Interviewer: A helix glutamate, met by several residues of one binder loop, marks this site on adenosylmethionine decarboxylase from Bacteroidota.

The target is: MNYTPGLHVLAEISTDATHLLADYAPLRQFYAERIGAYGLQAVGEVFHPFEGGGFTGVICLTESHLAVHTWPEFGLLTFDVYLSNFRRVNDGKARHLLEDTLSFFKATRYTSHEVRR

The starting nanobody is: EVQLLESGGGLVQAGDSLRLSCAASGRTDDIRATGWFRQAPGKEREFVAAIYRYTGISYYADSVKGRFTISRDNAKNTVYLQMNSLKPEDTAIYYCAASESPDYDDYPEEDYYDYWGQGTQVTVSS

Backbone model:
């Protein structure tokens, strides 16, 4: 019986589309669709807007989590997704969610890092 | 609308290299993946390679793996196919295709792609 580490994908993303960083509703709907398409299951979510702009969003999944934090004043967001590999391999889905996020925000540049845990 | 323009095809000898280019123009912001397909005379069009727009994750048909490399330059809206160690069986019209679909696992299927170029001929002689 061996624990198989999951994949944690982290990114810092820049965008000129600052309106997407200010209002969480389009992103929430987008992630609901993508999570469903990948056969992942959300069990809860919190999206919290901040006075002065930006928001924090966290989605709890049966197979771990996804989080986004935006700063419209810097044209910047941070993204992370951690998917466990306990019942099945989800590495591809974690990388697809990064690609989805980059596309949604019309990223102009980004950095990313992958961690096994 | 998105227009795709392939270039770089030609006649070469077996063992030579060619680099194909696919330049995208128009409303390119929603492109998520670009692929190359090829069609030899009398055969069905087949998948060659694909690349995700942002991460650069790439896939190859078994017949070209290790010989062909797909890459992209997002600043120029251009995707390249570097074809090394060319063989006569690589002779075909090569088509560039682009997709706006988030269903990335469908990358080998023609129906995944929304836009197609006119094709460029690659001929590899013995």
């Amino acid at each position: 019986m061996n624990y198989t580490p999951g994949l944690h994908v982290l990114a810092e993303i820049s965008t000129d589309a600052t309106h997407l960083l200010a209002d969480y509703a389009p992103l929430r709907q987008f992630y609901a669709e993508r999570i469903g398409a990948y056969g992942l299951q959300a069990v809860g979510e919190v999206f919290h807007p901040f006075e002065g702009g930006g928001f924090t969003g966290v989605i709890c999944l049966t197979e771990s989590h996804l989080a986004v934090h935006t700063w419209p004043e810097f044209g910047l967001l941070t993204f992370d997704v951690y998917l466990s590999n306990f019942r099945r391999v989800n590495d591809g889905k974690a990388r697809h969610l990064l690609e989805d996020t980059l596309s949604f925000f019309k990223a102009t540049r980004y950095t990313s890092h992958e961690v096994r845990r | 609308e998105v227009q795709l323009l392939e270039s770089g095809g030609g006649l070469v000898q077996a063992g030579d290299s060619l680099r194909l280019s696919c330049a995208a123009s128009g409303r390119t912001d929603d492109i998520r993946a670009t692929g190359w397909f090829r069609q030899a005379p009398g055969k069905e069009r087949e998948f060659v390679a694909a690349i995700y727009r942002y991460t650069g994750i790439s896939y190859y048909a078994d017949s070209v793996k290790g010989r062909f490399t797909i890459s992209r330059d997002n600043a120029k809206n251009t995707v390249y196919l570097q074809m090394n160690s060319l063989k006569p069986e690589d002779t075909a019209i090569y088509y560039c295709a682009a997709s706006e679909s988030p269903d990335y696992d469908d990358y080998p299927e023609e129906d995944y792609y929304d836009y197609w170029g006119q094709g460029t001929q690659v001929t590899v002689s013995s």

How should we read the outcomes?

Designer: Every structure and change in binding is computed, and none is measured. Numbering runs sequentially along each chain, without an antibody scheme, making that glutamate E99.

Interviewer: The first step changes the binder's Y to R at position 54 and Y to F at position 59, in CDR2.

Designer: Y54 lies against target E99, L102 and S103, with backbone hydrogen bonds to E99 and Y110; Y59 grazes target H96. The pair scores far below the parent sequence, our best so far. No reliable complex emerges, perhaps because arginine replaces the ring's packing poorly, though neither substitution is isolated.

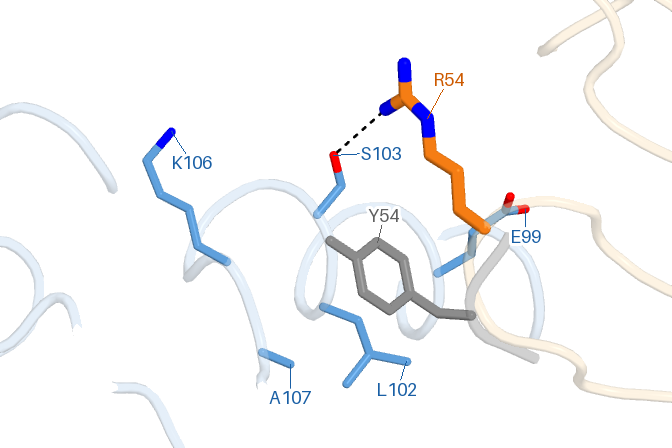
Y to R at position 54, old side chain gray and new orange, with target residues including E99 and L102 in blue. Here and below, any dashes link polar atoms that lie close in one sampled model; the discussion ignores those that don't recur across predictions.

Interviewer: What about P to G at position 102 and D to S at position 103, in CDR3?

Designer: Both engage target R34, proline through packing and a backbone hydrogen bond, aspartate through a salt bridge. Replacing them is predicted to boost binding greatly, and both substitutions carry forward. The new residues only brush R34. Binder R32 gains a hydrogen bond to target S103, and Y59 replaces Y52 in bonding to target H96. A more flexible loop may let the binder settle differently.

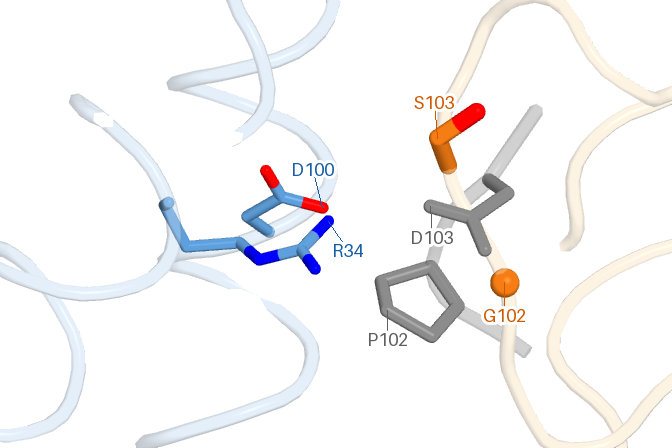
P to G at position 102 and D to S at position 103, near target R34 and D100.

Interviewer: And T to M at position 55, in CDR2?

Designer: T55 touches target L98 and hydrogen-bonds to E99 through side chain and backbone. Methionine outperforms it in silico and is kept. It retains the backbone bond and additionally reaches target R95, L102 and Y110, suggesting that nonpolar coverage outweighs the lost polar contact.

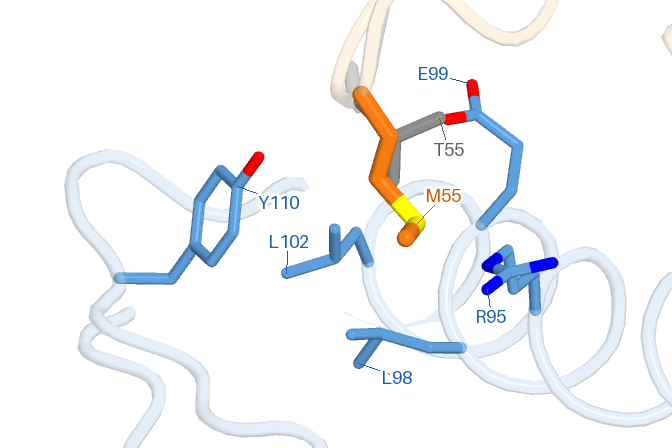
T to M at position 55, among target L98, E99, L102 and Y110.

Interviewer: Next is S to W at position 103.

Designer: The serine just grazes target R34. Tryptophan scores about level with the parent sequence, which stays. The ring rests against target E33, R34 and A37, but binder Y59 loses packing against target H96, possibly cancelling the gain.

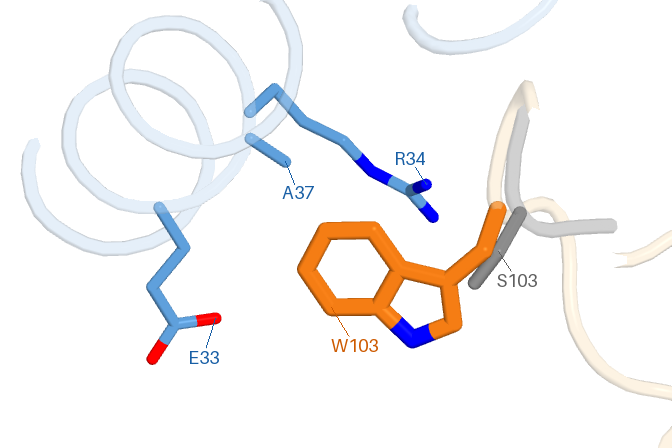
S to W at position 103, beside target E33, R34 and A37.

Interviewer: What does D to E at position 111 do?

Designer: This CDR3 aspartate has no lasting target contact. Predicted binding is essentially unchanged, so the parent sequence stands. Glutamate keeps the charge and likewise finds no steady partner.

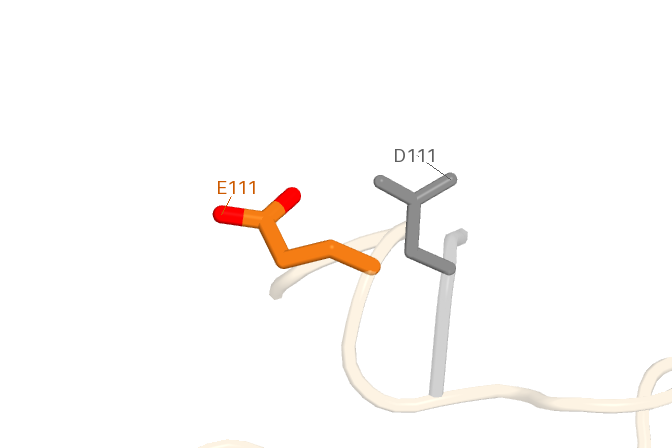
D to E at position 111, with no target residue close enough to draw.

Interviewer: Now R to T at position 53, Y to K at position 59, S to T at position 103 and Y to I at position 104.

Designer: On the target, R53 makes a backbone bond to E99, Y59 bonds to H96, the serine brushes R34, and Y104 contacts Y38, K93 and H96. The variant is far less likely to bind, by the model, and is dropped. Its placement is uncertain; losing two aromatic rings around H96 may contribute.

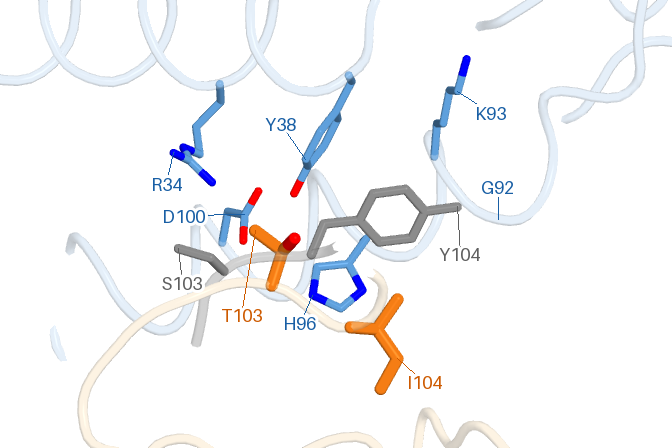
Y to I at position 104 and S to T at position 103, overlaid on the earlier pose near target R34, Y38 and H96.

Interviewer: Suppose we take R to K at position 32, Y to K at position 52, I to K at position 57 and D to E at position 105.

Designer: R32, in CDR1, bonds to target S103. Y52 meets target H96 and E99, I57 meets R95 and H96, and D105 skims A37. This set underperforms badly in silico and is discarded. No convincing arrangement appears, plausibly because lysines remove packing surface and bring positive charge near target R95.

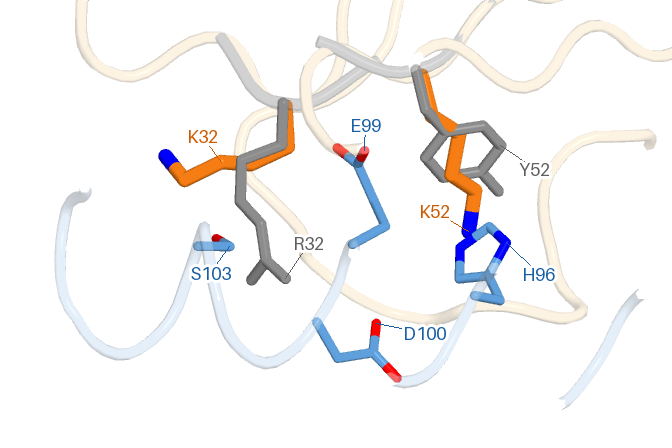
R to K at position 32 and Y to K at position 52, overlaid on the earlier pose near target H96, E99 and S103.

Interviewer: How about G to I at position 102, S to W at position 103, Y to G at position 104 and D to E at position 111?

Designer: The glycine grazes target H96 and D100, the serine grazes R34, and the tyrosine leans on Y38, K93 and H96; the aspartate has no steady partner. The combination scores above the parent sequence and replaces it. W103 now lies against target F30, R34, D100 and S103, while binder G104 touches lightly and I102 and E111 make no stable contact. Y54 gains packing with target Y110 and a hydrogen bond to the A107 backbone, while R32 loses its hydrogen bond. Tryptophan alone is neutral, so removing the neighboring ring may open a better seat for it, though no single substitution can take the credit.

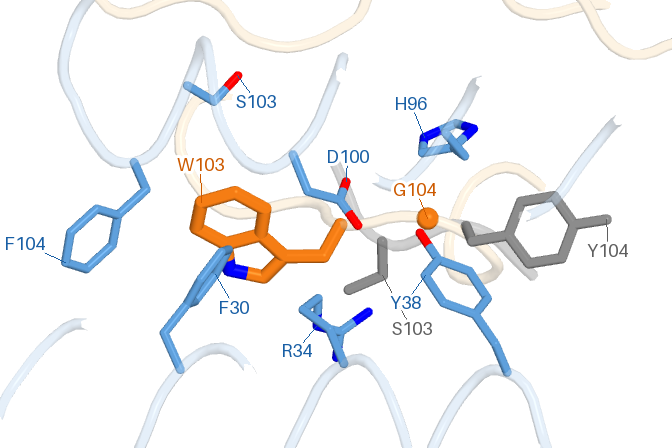
Y to G at position 104 and S to W at position 103, near target F30, R34 and D100.

Interviewer: Then Y to L at position 54 with M to S at position 55?

Designer: Together the old residues cover target R95, L98, E99, L102, S103, A107 and Y110. This step is predicted to diminish binding sharply and is not kept. The complex becomes uncertain, probably because smaller side chains leave that patch poorly covered.

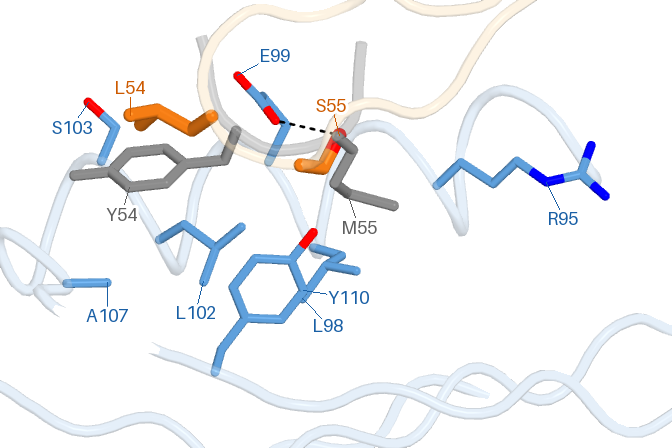
Y to L at position 54 and M to S at position 55, near target L98, L102 and Y110.

Interviewer: And R to L at position 53, alone?

Designer: R53 makes a backbone hydrogen bond to target E99. Leucine scores far below the parent sequence, so arginine stays. L53 hardly reaches E99, Y54 loses its A107 bond and Y110 packing, and R32 comes off target S103. A backbone bond does not explain a side-chain preference, but positive charge may help near the acidic E99.

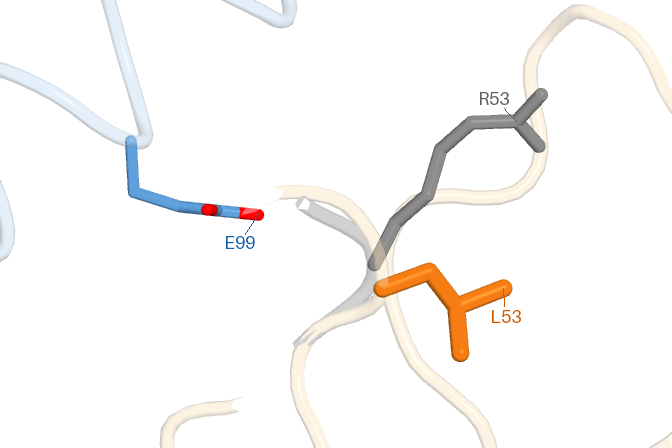
R to L at position 53, beside target E99.

Interviewer: What of Y to N at position 52 with R to F at position 53?

Designer: Y52 rests on target H96 and E99, next to R53's backbone bond. By the model, this pair is much less likely to bind, and it is set aside. There is no dependable structure to inspect; the lost ring, the lost charge or both could be responsible.

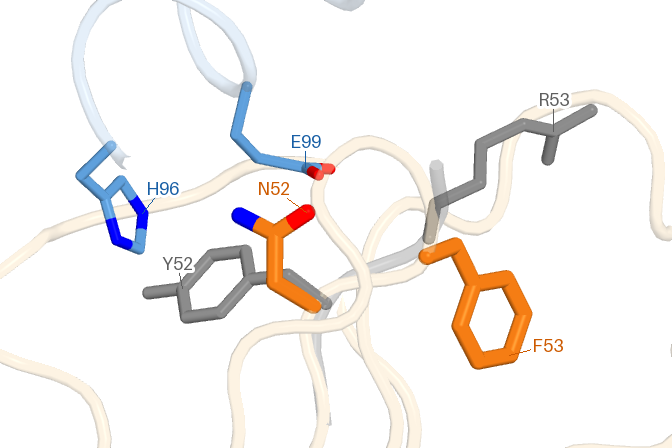
Y to N at position 52 and R to F at position 53, overlaid on the earlier pose near target H96 and E99.

Interviewer: Consider Y to R at position 52, I to S at position 57, W to S at position 103 and G to Y at position 104.

Designer: Y52 and I57 cover target R95, H96 and E99. W103 meets target F30, R34, D100 and S103, with G104 lightly touching nearby. In silico the variant greatly underperforms the parent sequence, which remains. It has no clear placement. Positions 103 and 104 return to previously tolerated residues, which casts suspicion on the CDR2 substitutions.

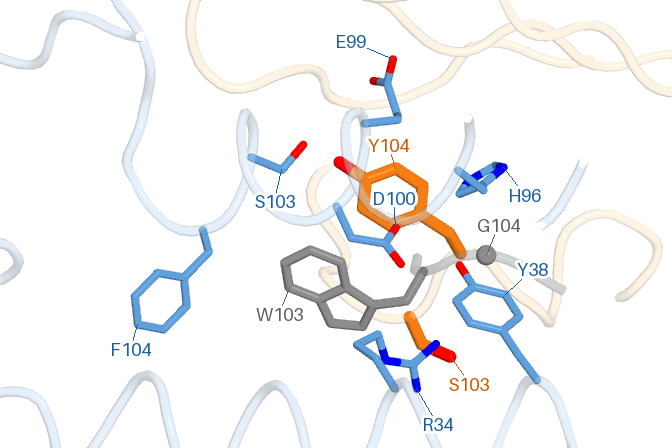
G to Y at position 104 and W to S at position 103, overlaid on the earlier pose near target R34, Y38 and D100.

Interviewer: Next, R to K at position 53 and M to L at position 55.

Designer: Both make backbone bonds to target E99, and M55 also contacts R95, L98 and L102. The pair is predicted to boost binding and joins the parent sequence. Both bonds persist, and leucine trades target R95 for Y110. Lysine preserves the charge while leucine may fit the nonpolar patch more snugly, but their contributions cannot be separated.

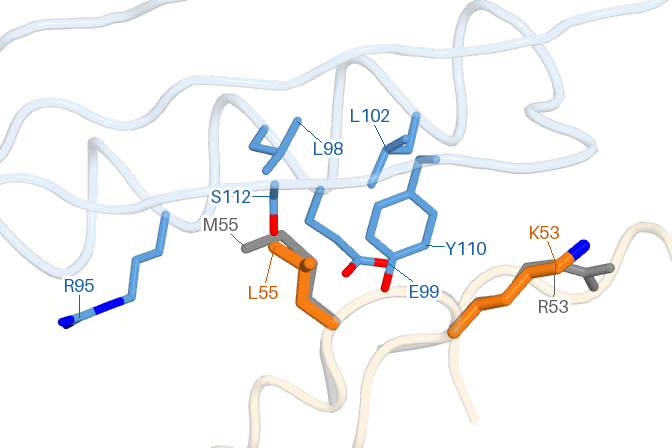
M to L at position 55 and R to K at position 53, near target L98, E99, L102 and Y110.

Interviewer: What happens with R to K at position 32, Y to L at position 54, L to F at position 55 and I to L at position 57?

Designer: R32 touches target S103, Y54 and L55 share the patch around target L102 and Y110, and I57 meets R95 and H96. The result scores far below the parent sequence and is dropped. It docks unreliably despite keeping its charge and nonpolar character, suggesting that shape matters too.

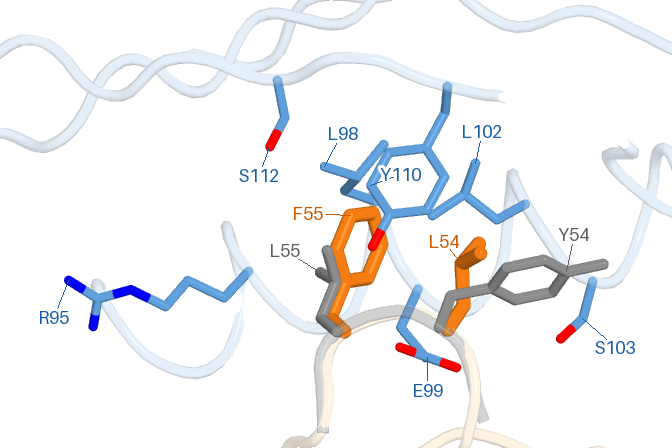
L to F at position 55 and Y to L at position 54, overlaid on the earlier pose near target L98, L102 and Y110.

Interviewer: And Y to D at position 54?

Designer: The tyrosine spans target E99, L102, S103, A107 and Y110. Aspartate is predicted to diminish binding severely, so tyrosine stays. No trustworthy complex results. Presumably the short acid gives up the ring's packing and is repelled by E99.

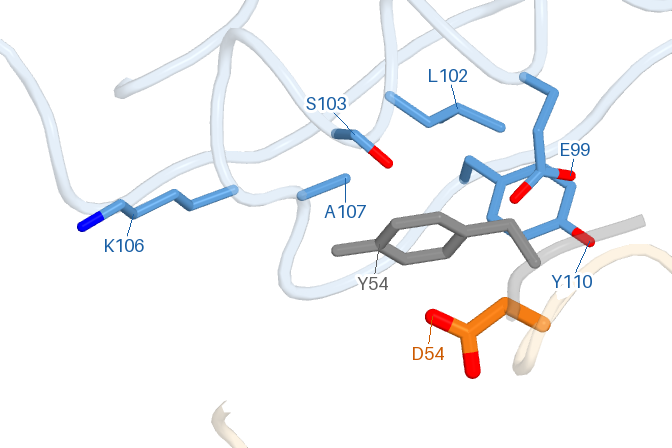
Y to D at position 54, overlaid on the earlier pose near target E99, L102 and A107.

Interviewer: How about L to G at position 55 with I to L at position 57?

Designer: L55 sits against target L98, E99, L102 and Y110, and I57 against R95 and H96. The pair underperforms heavily in silico and is not adopted. Its position on the target is unresolved. Glycine probably leaves the nonpolar patch bare, though altered branching at 57 may also matter.

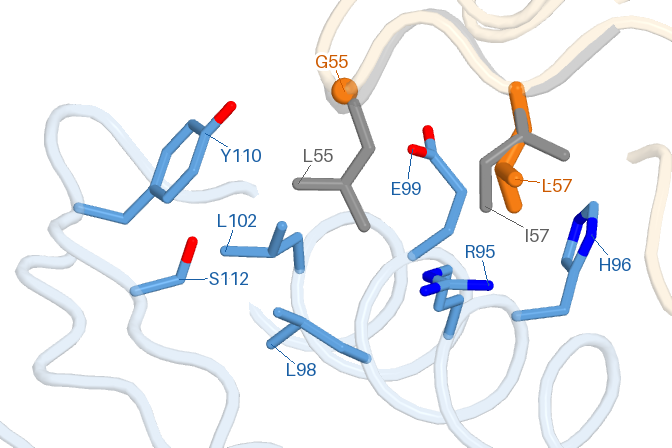
L to G at position 55 and I to L at position 57, overlaid on the earlier pose near target R95, H96 and L98.

Interviewer: Which design comes out best overall?

Designer: The one carrying K53, L55, I102, W103, G104 and E111. It scores far above the start, with a confidently predicted interface.

Its sequence is: EVQLLESGGGLVQAGDSLRLSCAASGRTDDIRATGWFRQAPGKEREFVAAIYKYLGISYYADSVKGRFTISRDNAKNTVYLQMNSLKPEDTAIYYCAASESIWGDDYPEEEYYDYWGQGTQVTVSS

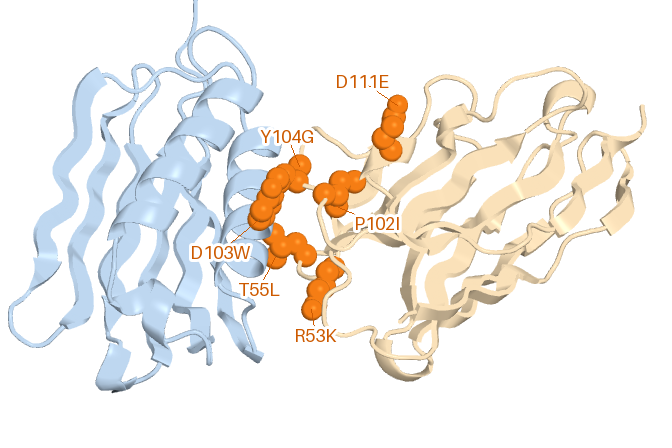
The final complex, target pale blue and binder pale orange, with side chains that differ from the start as orange spheres.

Interviewer: So what does this target want?

Designer: The predictions favor a CDR2 that holds target E99 through backbone hydrogen bonds from positions 53 to 55. They favor a positive side chain at 53, tyrosine at 54, and leucine or methionine at 55 against target L98 and L102. Binder Y52, I57 and Y59 surround target H96, although they are only varied in combinations. In CDR3, the favored design has tryptophan at 103 reaching target F30 and F104, beside a glycine whose backbone bonds to D100; the original salt bridge to R34 appears dispensable. The predictions argue against leucine at 53, aspartate at 54, and combinations that shrink CDR2's packing residues or make them charged.